# Designing a minibinder for a DUF4352 protein

A methionine in a surface loop marks this site on the DUF4352 domain-containing protein of Mesorhizobium ephedrae, with a phenylalanine nearby. The binder is a helical protein of 63 residues.

Target sequence: MAASQPAPLKIVGAGEEVDTGRWRVAATGAGFKPADAKAAGYLDRQNLLFVRLRFTNLSAASSNAYVSVASLDLPADGLEAPTYLLARDGAMVFDLHPDMPEDVVAAWKWPEGRAVPQTLRVTFAGQLYKRRDNLYGAPGWFPADPAAAVDLPVKTVAAQ

Starting binder: MNKYEKLALEVAEAAKGLTKEEREEVAVALQKIVTVFVRNGDYSDALKAYKVAFEASYKVYRQ

In silico complex, binder last:
């Protein structure tokens, strides 16, 4: 290991809000839904690892860039992109409007045979506004160093 | 009618020929594609098209 290392990642509590630059975020819980536990539509018959999140859009424009904020601190092998659903009614999430907090669920299809963690670390990526980027030369928001992480117990939804 | 408005109509019409389960599967796939583009910082015309397709297909699903 190198003798000089970055400062340790800040760990926040469940439900504690973190300012990531573009988004204020909190993770309020994590769970696992076995495939044989009932759910609506697409979510039925799927093993899912999910995280409940609260997002507030701190920018002036409606955006779906919240999908870049929360990442699972675990090996990505075999994981597809998560689905984002509104916590209140299960509707798929579109853009989030400025200054309107929303509770969403991020759900990852969980690979067959993969051990389900008992504790899940979720990292929150920072976002920085830059006047120039490598895409089209336009200004925009870019990933930055992680703003924080949270450790959440994974609660299994009642299974058969 | 701009190209995105035309795309929305074409996607909605195509989705009407699908079962409810197929409509949901399409909407989920499109949300995942949009998610990948956004996570990669890809804000091209392709992302705009996928967002339009996602919204149009999901609207039909929710009818």

Binder helix 2 runs from target Y42, past the methionine, M92, to target V67. Helix 3 covers target M92 and F94.

All structures here, and all gains, losses and ties, are computational estimates rather than measurements. Each round is compared with the reference, the best design up to that point. Replacements are always in the binder.

## The edges of the site

Round 1 makes A29K/L47Y, at positions with no steady hold on the target. Incorporating the pair is predicted to boost affinity, and it becomes the reference. Y47 hydrogen-bonds to target N64, while K29 finds no steady partner. Elsewhere, binder R39 loses its bond to the target A70 backbone, and binder E55 sits near the like-charged target D95. The tyrosine's longer reach and hydroxyl may explain the gain, but neither replacement is tested alone.

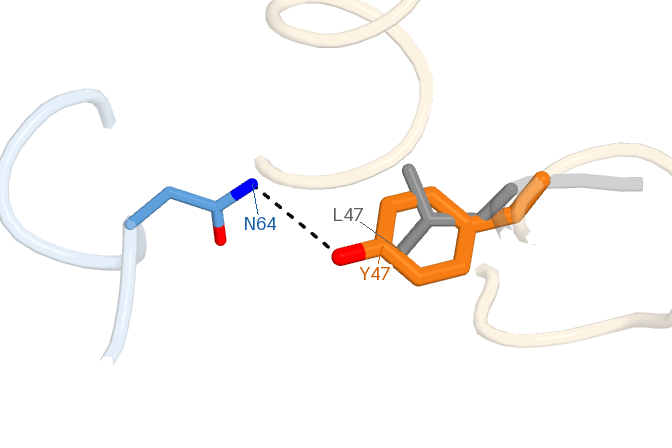
L47Y beside target N64, with the old side chain gray, the new one orange and target residues blue. Throughout, dashed lines are the polar contacts of just the one model drawn; the discussion ignores those that don't recur across predictions.

Round 2 tries T35N/E55R. T35 rests against target V67 and A81, and E55 against target F94. Against the reference, this variant likely loses on binding by a wide margin. N35 keeps V67 but not A81, and binder R39 leaves target P82. R55 stays on F94 without pairing with D95. Asparagine may be too polar for the patch around V67, though either replacement could be responsible.

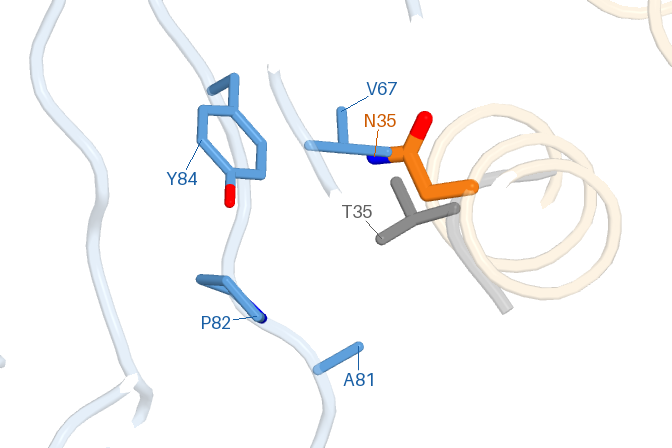
T35N with target V67, A81, P82 and Y84.

Round 3 makes R62Q near the end of helix 3, where the arginine only grazes target A91. Following this replacement, the binder is expected to bind about as strongly as before, and the reference stays. Q62 is just as peripheral, so the charge here probably matters little.

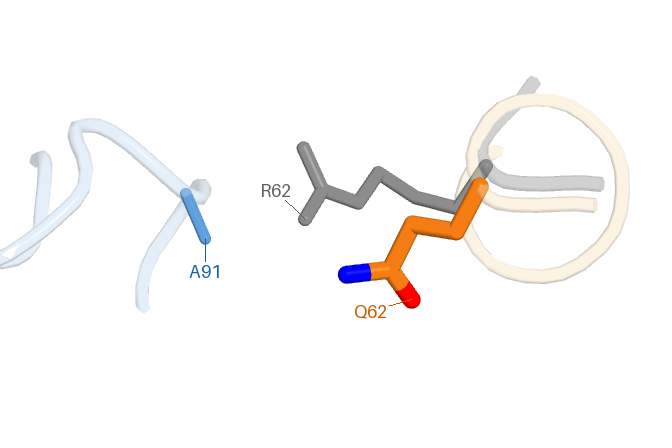
R62Q near target A91.

## Helix 2 along Y42 and E80

Round 4 makes K32R. The lysine forms a salt bridge with target E80 and touches A81. Against the target, the K32R form performs better than the reference in the prediction, and replaces it. R32 keeps those contacts and adds hydrogen bonds to target Q46 and T83, probably because its broad guanidinium group can serve several partners at once. Further along the helix, binder E21 now meets target Y42 and R45, and binder E24 bonds to the target L43 backbone.

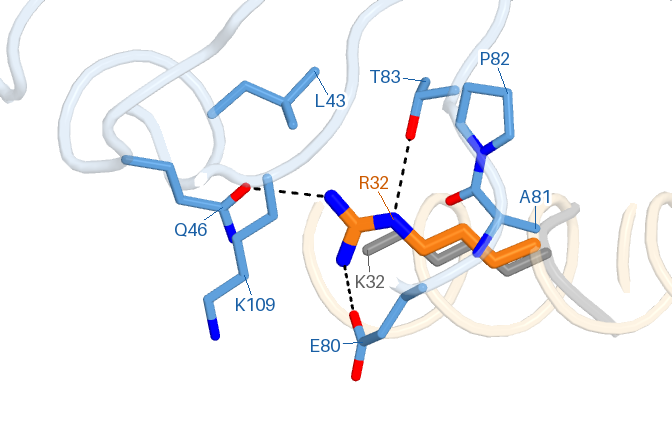
K32R with target Q46, E80, A81 and T83.

Round 5 combines E21A/V28I/Q31D/F54M. E21 pairs with target R45 and touches Y42, while V28 nestles among target Y42, L43 and M92. Q31 lies against M92 and bonds to the backbone of target Y84 and V93, and F54 covers M92 and F94. When the set is modeled, the complex is greatly destabilized, and the set is dropped. No reliable binding position emerges, so there are no new contacts to read. Aspartate is shorter than glutamine and lacks its hydrogen-bond donor, which is one possible cause among several.

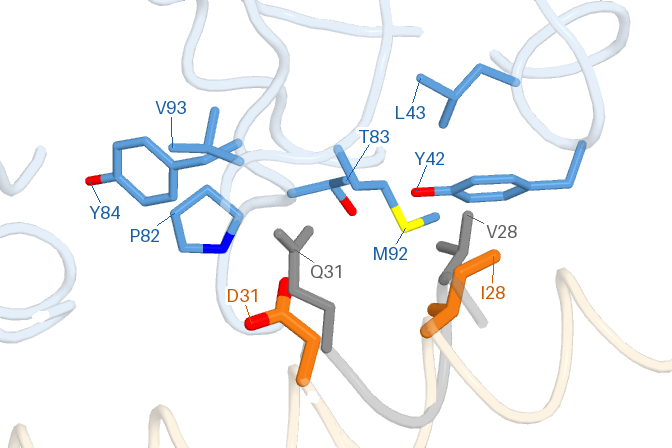
V28I/Q31D with target Y42, L43, Y84, M92 and V93.

Round 6 tries E24K/E25Q/R32H/E55P. E24 touches target G41 and Y42 and bonds to the backbone of Y42 and L43, and E25 also touches Y42. R32 engages target Q46, E80, A81 and T83, and E55 lies against target F94. Incorporating these replacements is predicted to reduce affinity sharply, so none is kept. The binder's placement becomes uncertain. A reversed charge, a short and mostly neutral histidine, and a proline within helix 3 could each contribute.

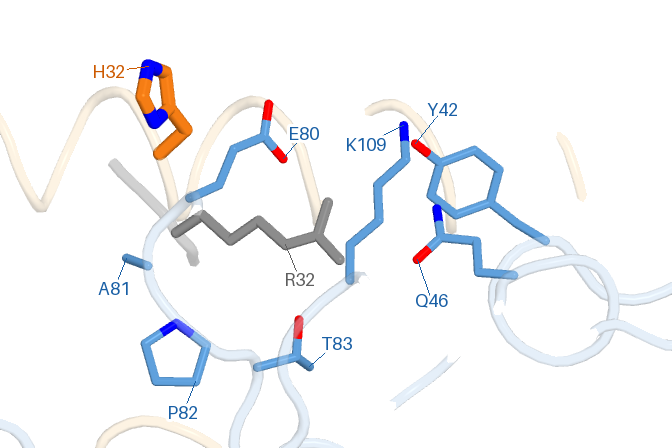
R32H overlaid on the reference pose, with target Q46, E80, A81 and T83.

Round 7 makes E24L/Y50H. E24 holds the target backbone at Y42 and L43, whereas Y50 has no lasting target contact. Against the reference, the pair likely loses heavily on binding and is discarded. The model cannot dock it with confidence. Leucine cannot make glutamate's side-chain hydrogen bonds, although Y50H might also disturb the binder's own fold.

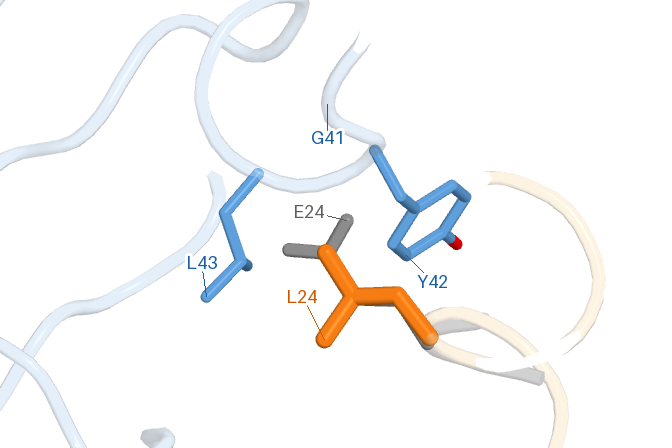
E24L overlaid on the reference pose, with target G41, Y42 and L43.

Round 8 makes E21R/F54L. E21 contacts target Y42 and R45, and F54 spans target M92 and F94. Following these replacements, the binder is expected to bind much more weakly, and the reference stands. R21 finds a salt bridge with target D44 but lies against the like-charged R45. L54 reaches only F94. Binder V28 trades target L43 and M92 for T83, and binder E24 loses the L43 backbone. Charge repulsion and poorer coverage of M92 are both plausible causes.

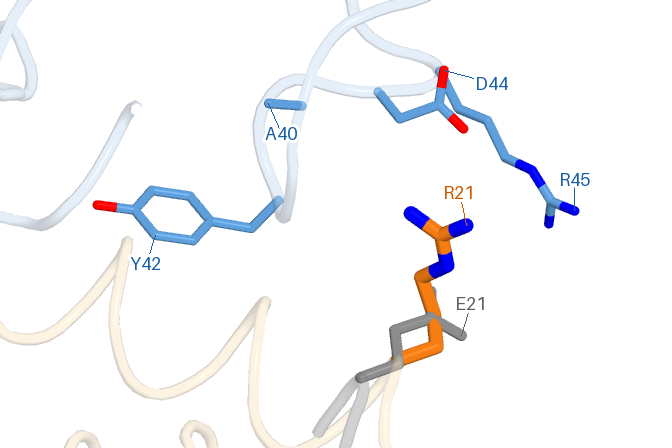
E21R with target Y42, D44 and R45.

Round 9 makes R32V, at the arginine that reaches target Q46, E80, A81 and T83. Against the target, this form is computed to perform far worse than the reference and is set aside. V32 retains only A81, and binder E21 loses target Y42 and R45. With K32R, this suggests that the position needs a long, positive side chain able to donate hydrogen bonds.

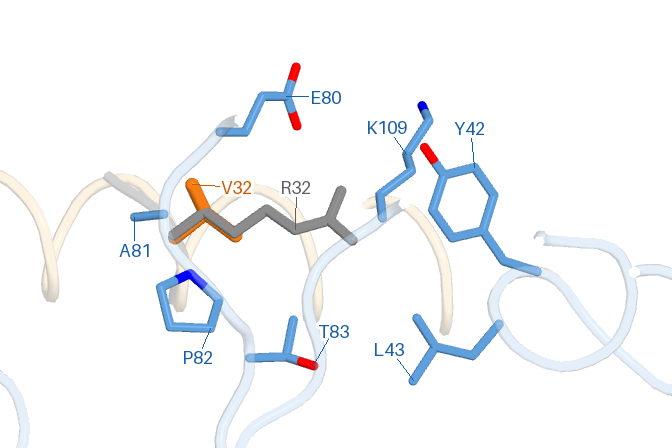
R32V with target E80, A81, P82 and T83.

Round 10 makes Q31G. The glutamine rests against target M92 and bonds to the backbone of Y84 and V93. When Q31G is modeled, the complex is severely destabilized, so Q31 stays. The variant has no dependable docked position. Glycine removes the amide that links separate stretches of target backbone and also tends to loosen helices, and either effect could matter.

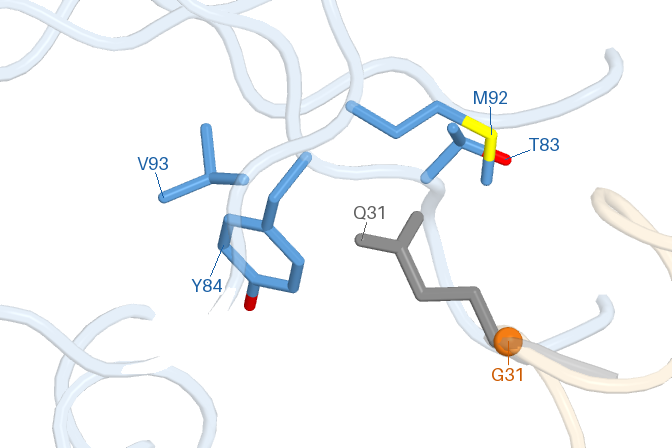
Q31G overlaid on the reference pose, with target T83, Y84, M92 and V93.

## The V67 and F94 patches

Round 11 combines E25K/V38R/F54N/E55R. E25 touches target Y42, V38 touches target V67, F54 covers target M92 and F94, and E55 adjoins F94. Incorporating the set is predicted to cut affinity steeply, and it is not retained. No trustworthy arrangement of the complex is found. Charged and polar groups probably suit these nonpolar patches poorly, but the effects cannot be separated.

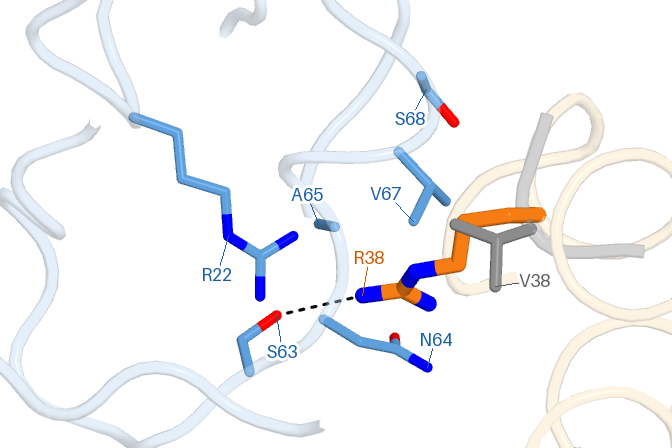
V38R with target N64, A65, V67 and S68.

Round 12 tries V34Q/T35K/V36W/E55Y. V34 and V36 only brush target N64 and A81, respectively. T35 sits against target V67 and A81, and E55 against target F94. Against the reference, this variant likely loses badly on binding and goes no further. Its position on the target is unresolved. The larger side chains may crowd helix 2 away from the surface, though no single replacement can be blamed.

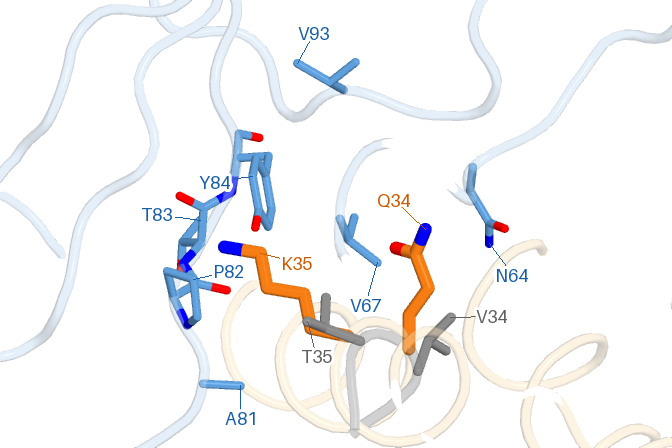
T35K/V34Q overlaid on the reference pose, with target N64, V67, A81 and Y84.

Round 13 makes F54Y, at the ring lying across target M92 and F94. Following this replacement, the binder is expected to bind far more weakly, so F54 remains. The model no longer settles on a binding mode. Tyrosine adds only a hydroxyl, which suggests there is no room or polar partner for it. The variants carrying methionine, leucine or asparagine here also fare poorly, though each has other changes.

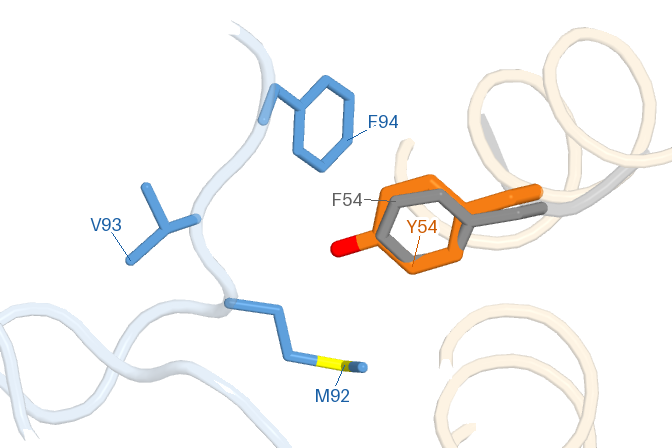
F54Y overlaid on the reference pose, with target M92, V93 and F94.

## Side chains around M92 and A81

Round 14 makes V28Y. The valine fits among target Y42, L43 and M92. Against the target, the V28Y form is predicted to perform far worse than the reference and is dropped. It cannot be placed reliably, and the likely reason is that the space is too small for an aromatic ring.

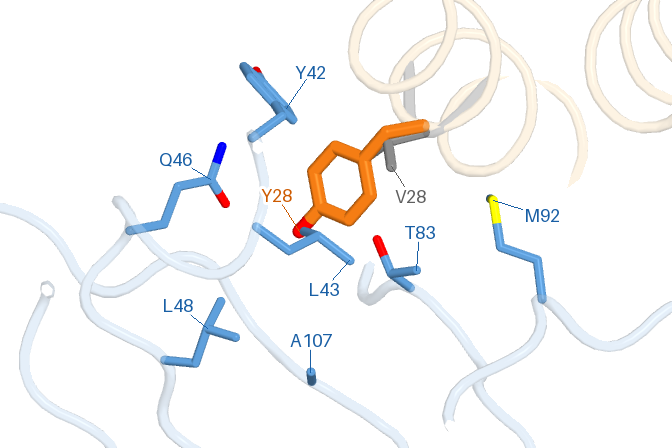
V28Y overlaid on the reference pose, with target Y42, L43, T83 and M92.

Round 15 combines E21D/T35V/V36G/E55Y. E21 contacts target Y42 and R45, T35 meets target V67 and A81, V36 skims A81, and E55 lies against target F94. When the set is modeled, the complex is stabilized, and this becomes the reference. D21 keeps the R45 salt bridge, G36 stays marginal, and Y55 lies against F94. V35 extends its contacts to target P82 and Y84. Binder R39 exchanges its bond to target Y84 for one to S71, and binder R32 lets go of A81 and T83.

Valine resembles threonine with a methyl in place of the hydroxyl, so it may suit this nonpolar hollow better than threonine, asparagine or lysine. Credit nonetheless belongs to the set. E55Y also appears in round 12, so it does not ensure a gain.

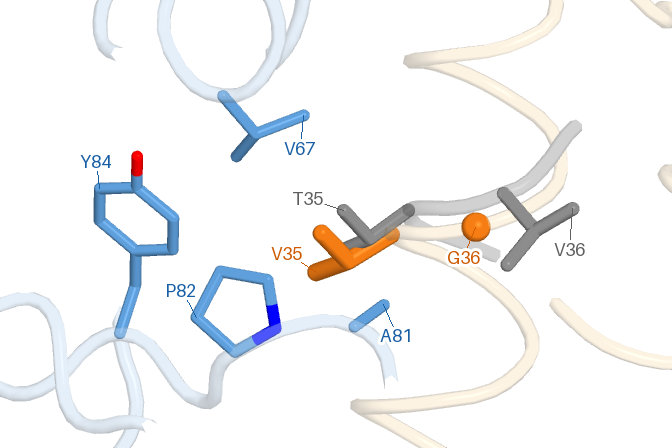
T35V/V36G with target V67, A81, P82 and Y84.

Round 16 makes K29Y/Y58W. K29 lightly touches target Y42, while Y58 covers target M92 and F94 and bonds to the M92 backbone. Incorporating the pair is predicted to reduce affinity greatly, and the reference stands. Y29 has no stable contact, and W58 meets only target A91. Binder R32 gains target K109, but binder E24, E25 and A27 lose target G41, Y42 and M92, respectively. The loss of Y58's bond and packing is a likely cause, although it is not isolated.

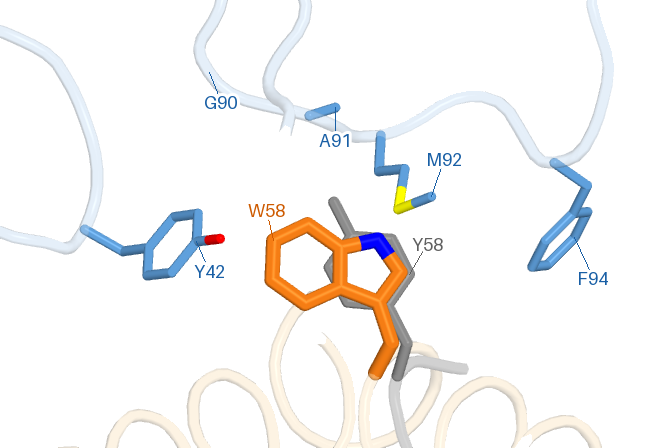
Y58W with target A91, M92 and F94.

## The whole interface

The best design is the one from round 15, carrying E21D/A29K/K32R/T35V/V36G/L47Y/E55Y. It is predicted to bind far better than the starting design, with a confidently modeled interface.

Final binder: MNKYEKLALEVAEAAKGLTKDEREEVAVKLQRIVVGFVRNGDYSDAYKAYKVAFYASYKVYRQ

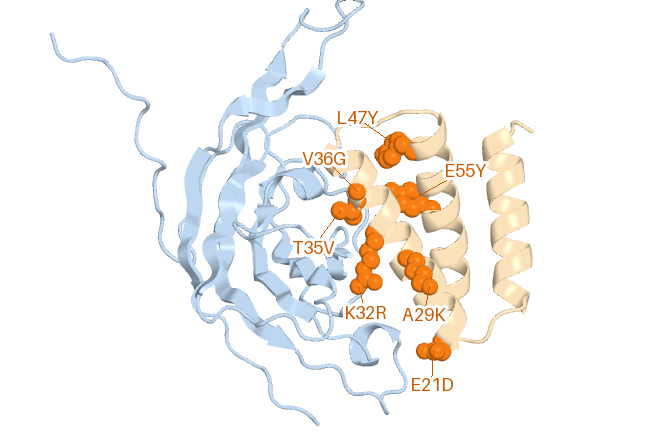
The final complex, with the target pale blue, the binder pale orange and side chains that differ from the start as orange spheres.

The predictions favor a close fit around target M92 and F94, made by a small nonpolar residue at binder 28, phenylalanine at 54 and tyrosine at 58. Binder Q31 supplies an amide to the target backbone, and R32 reaches target E80 and Q46. Single replacements support the choices at 28, 31, 32 and 54.

With less direct evidence, they favor acidic residues at binder 21 and 24, facing target R45 and the Y42 and L43 backbone. Valines at binder 35 and 38 suit target V67, and Y47 offers a hydroxyl to target N64. Binder R39 bonds around target V67 to S71 but is never varied, while binder 62 accepts either arginine or glutamine.

The clearest things to avoid are an aromatic ring at binder 28, glycine at 31, a short nonpolar residue at 32 and an added hydroxyl at 54. Combined replacements also caution against positive charge beside target R45, polar or bulky groups against target V67, and tryptophan at binder 58.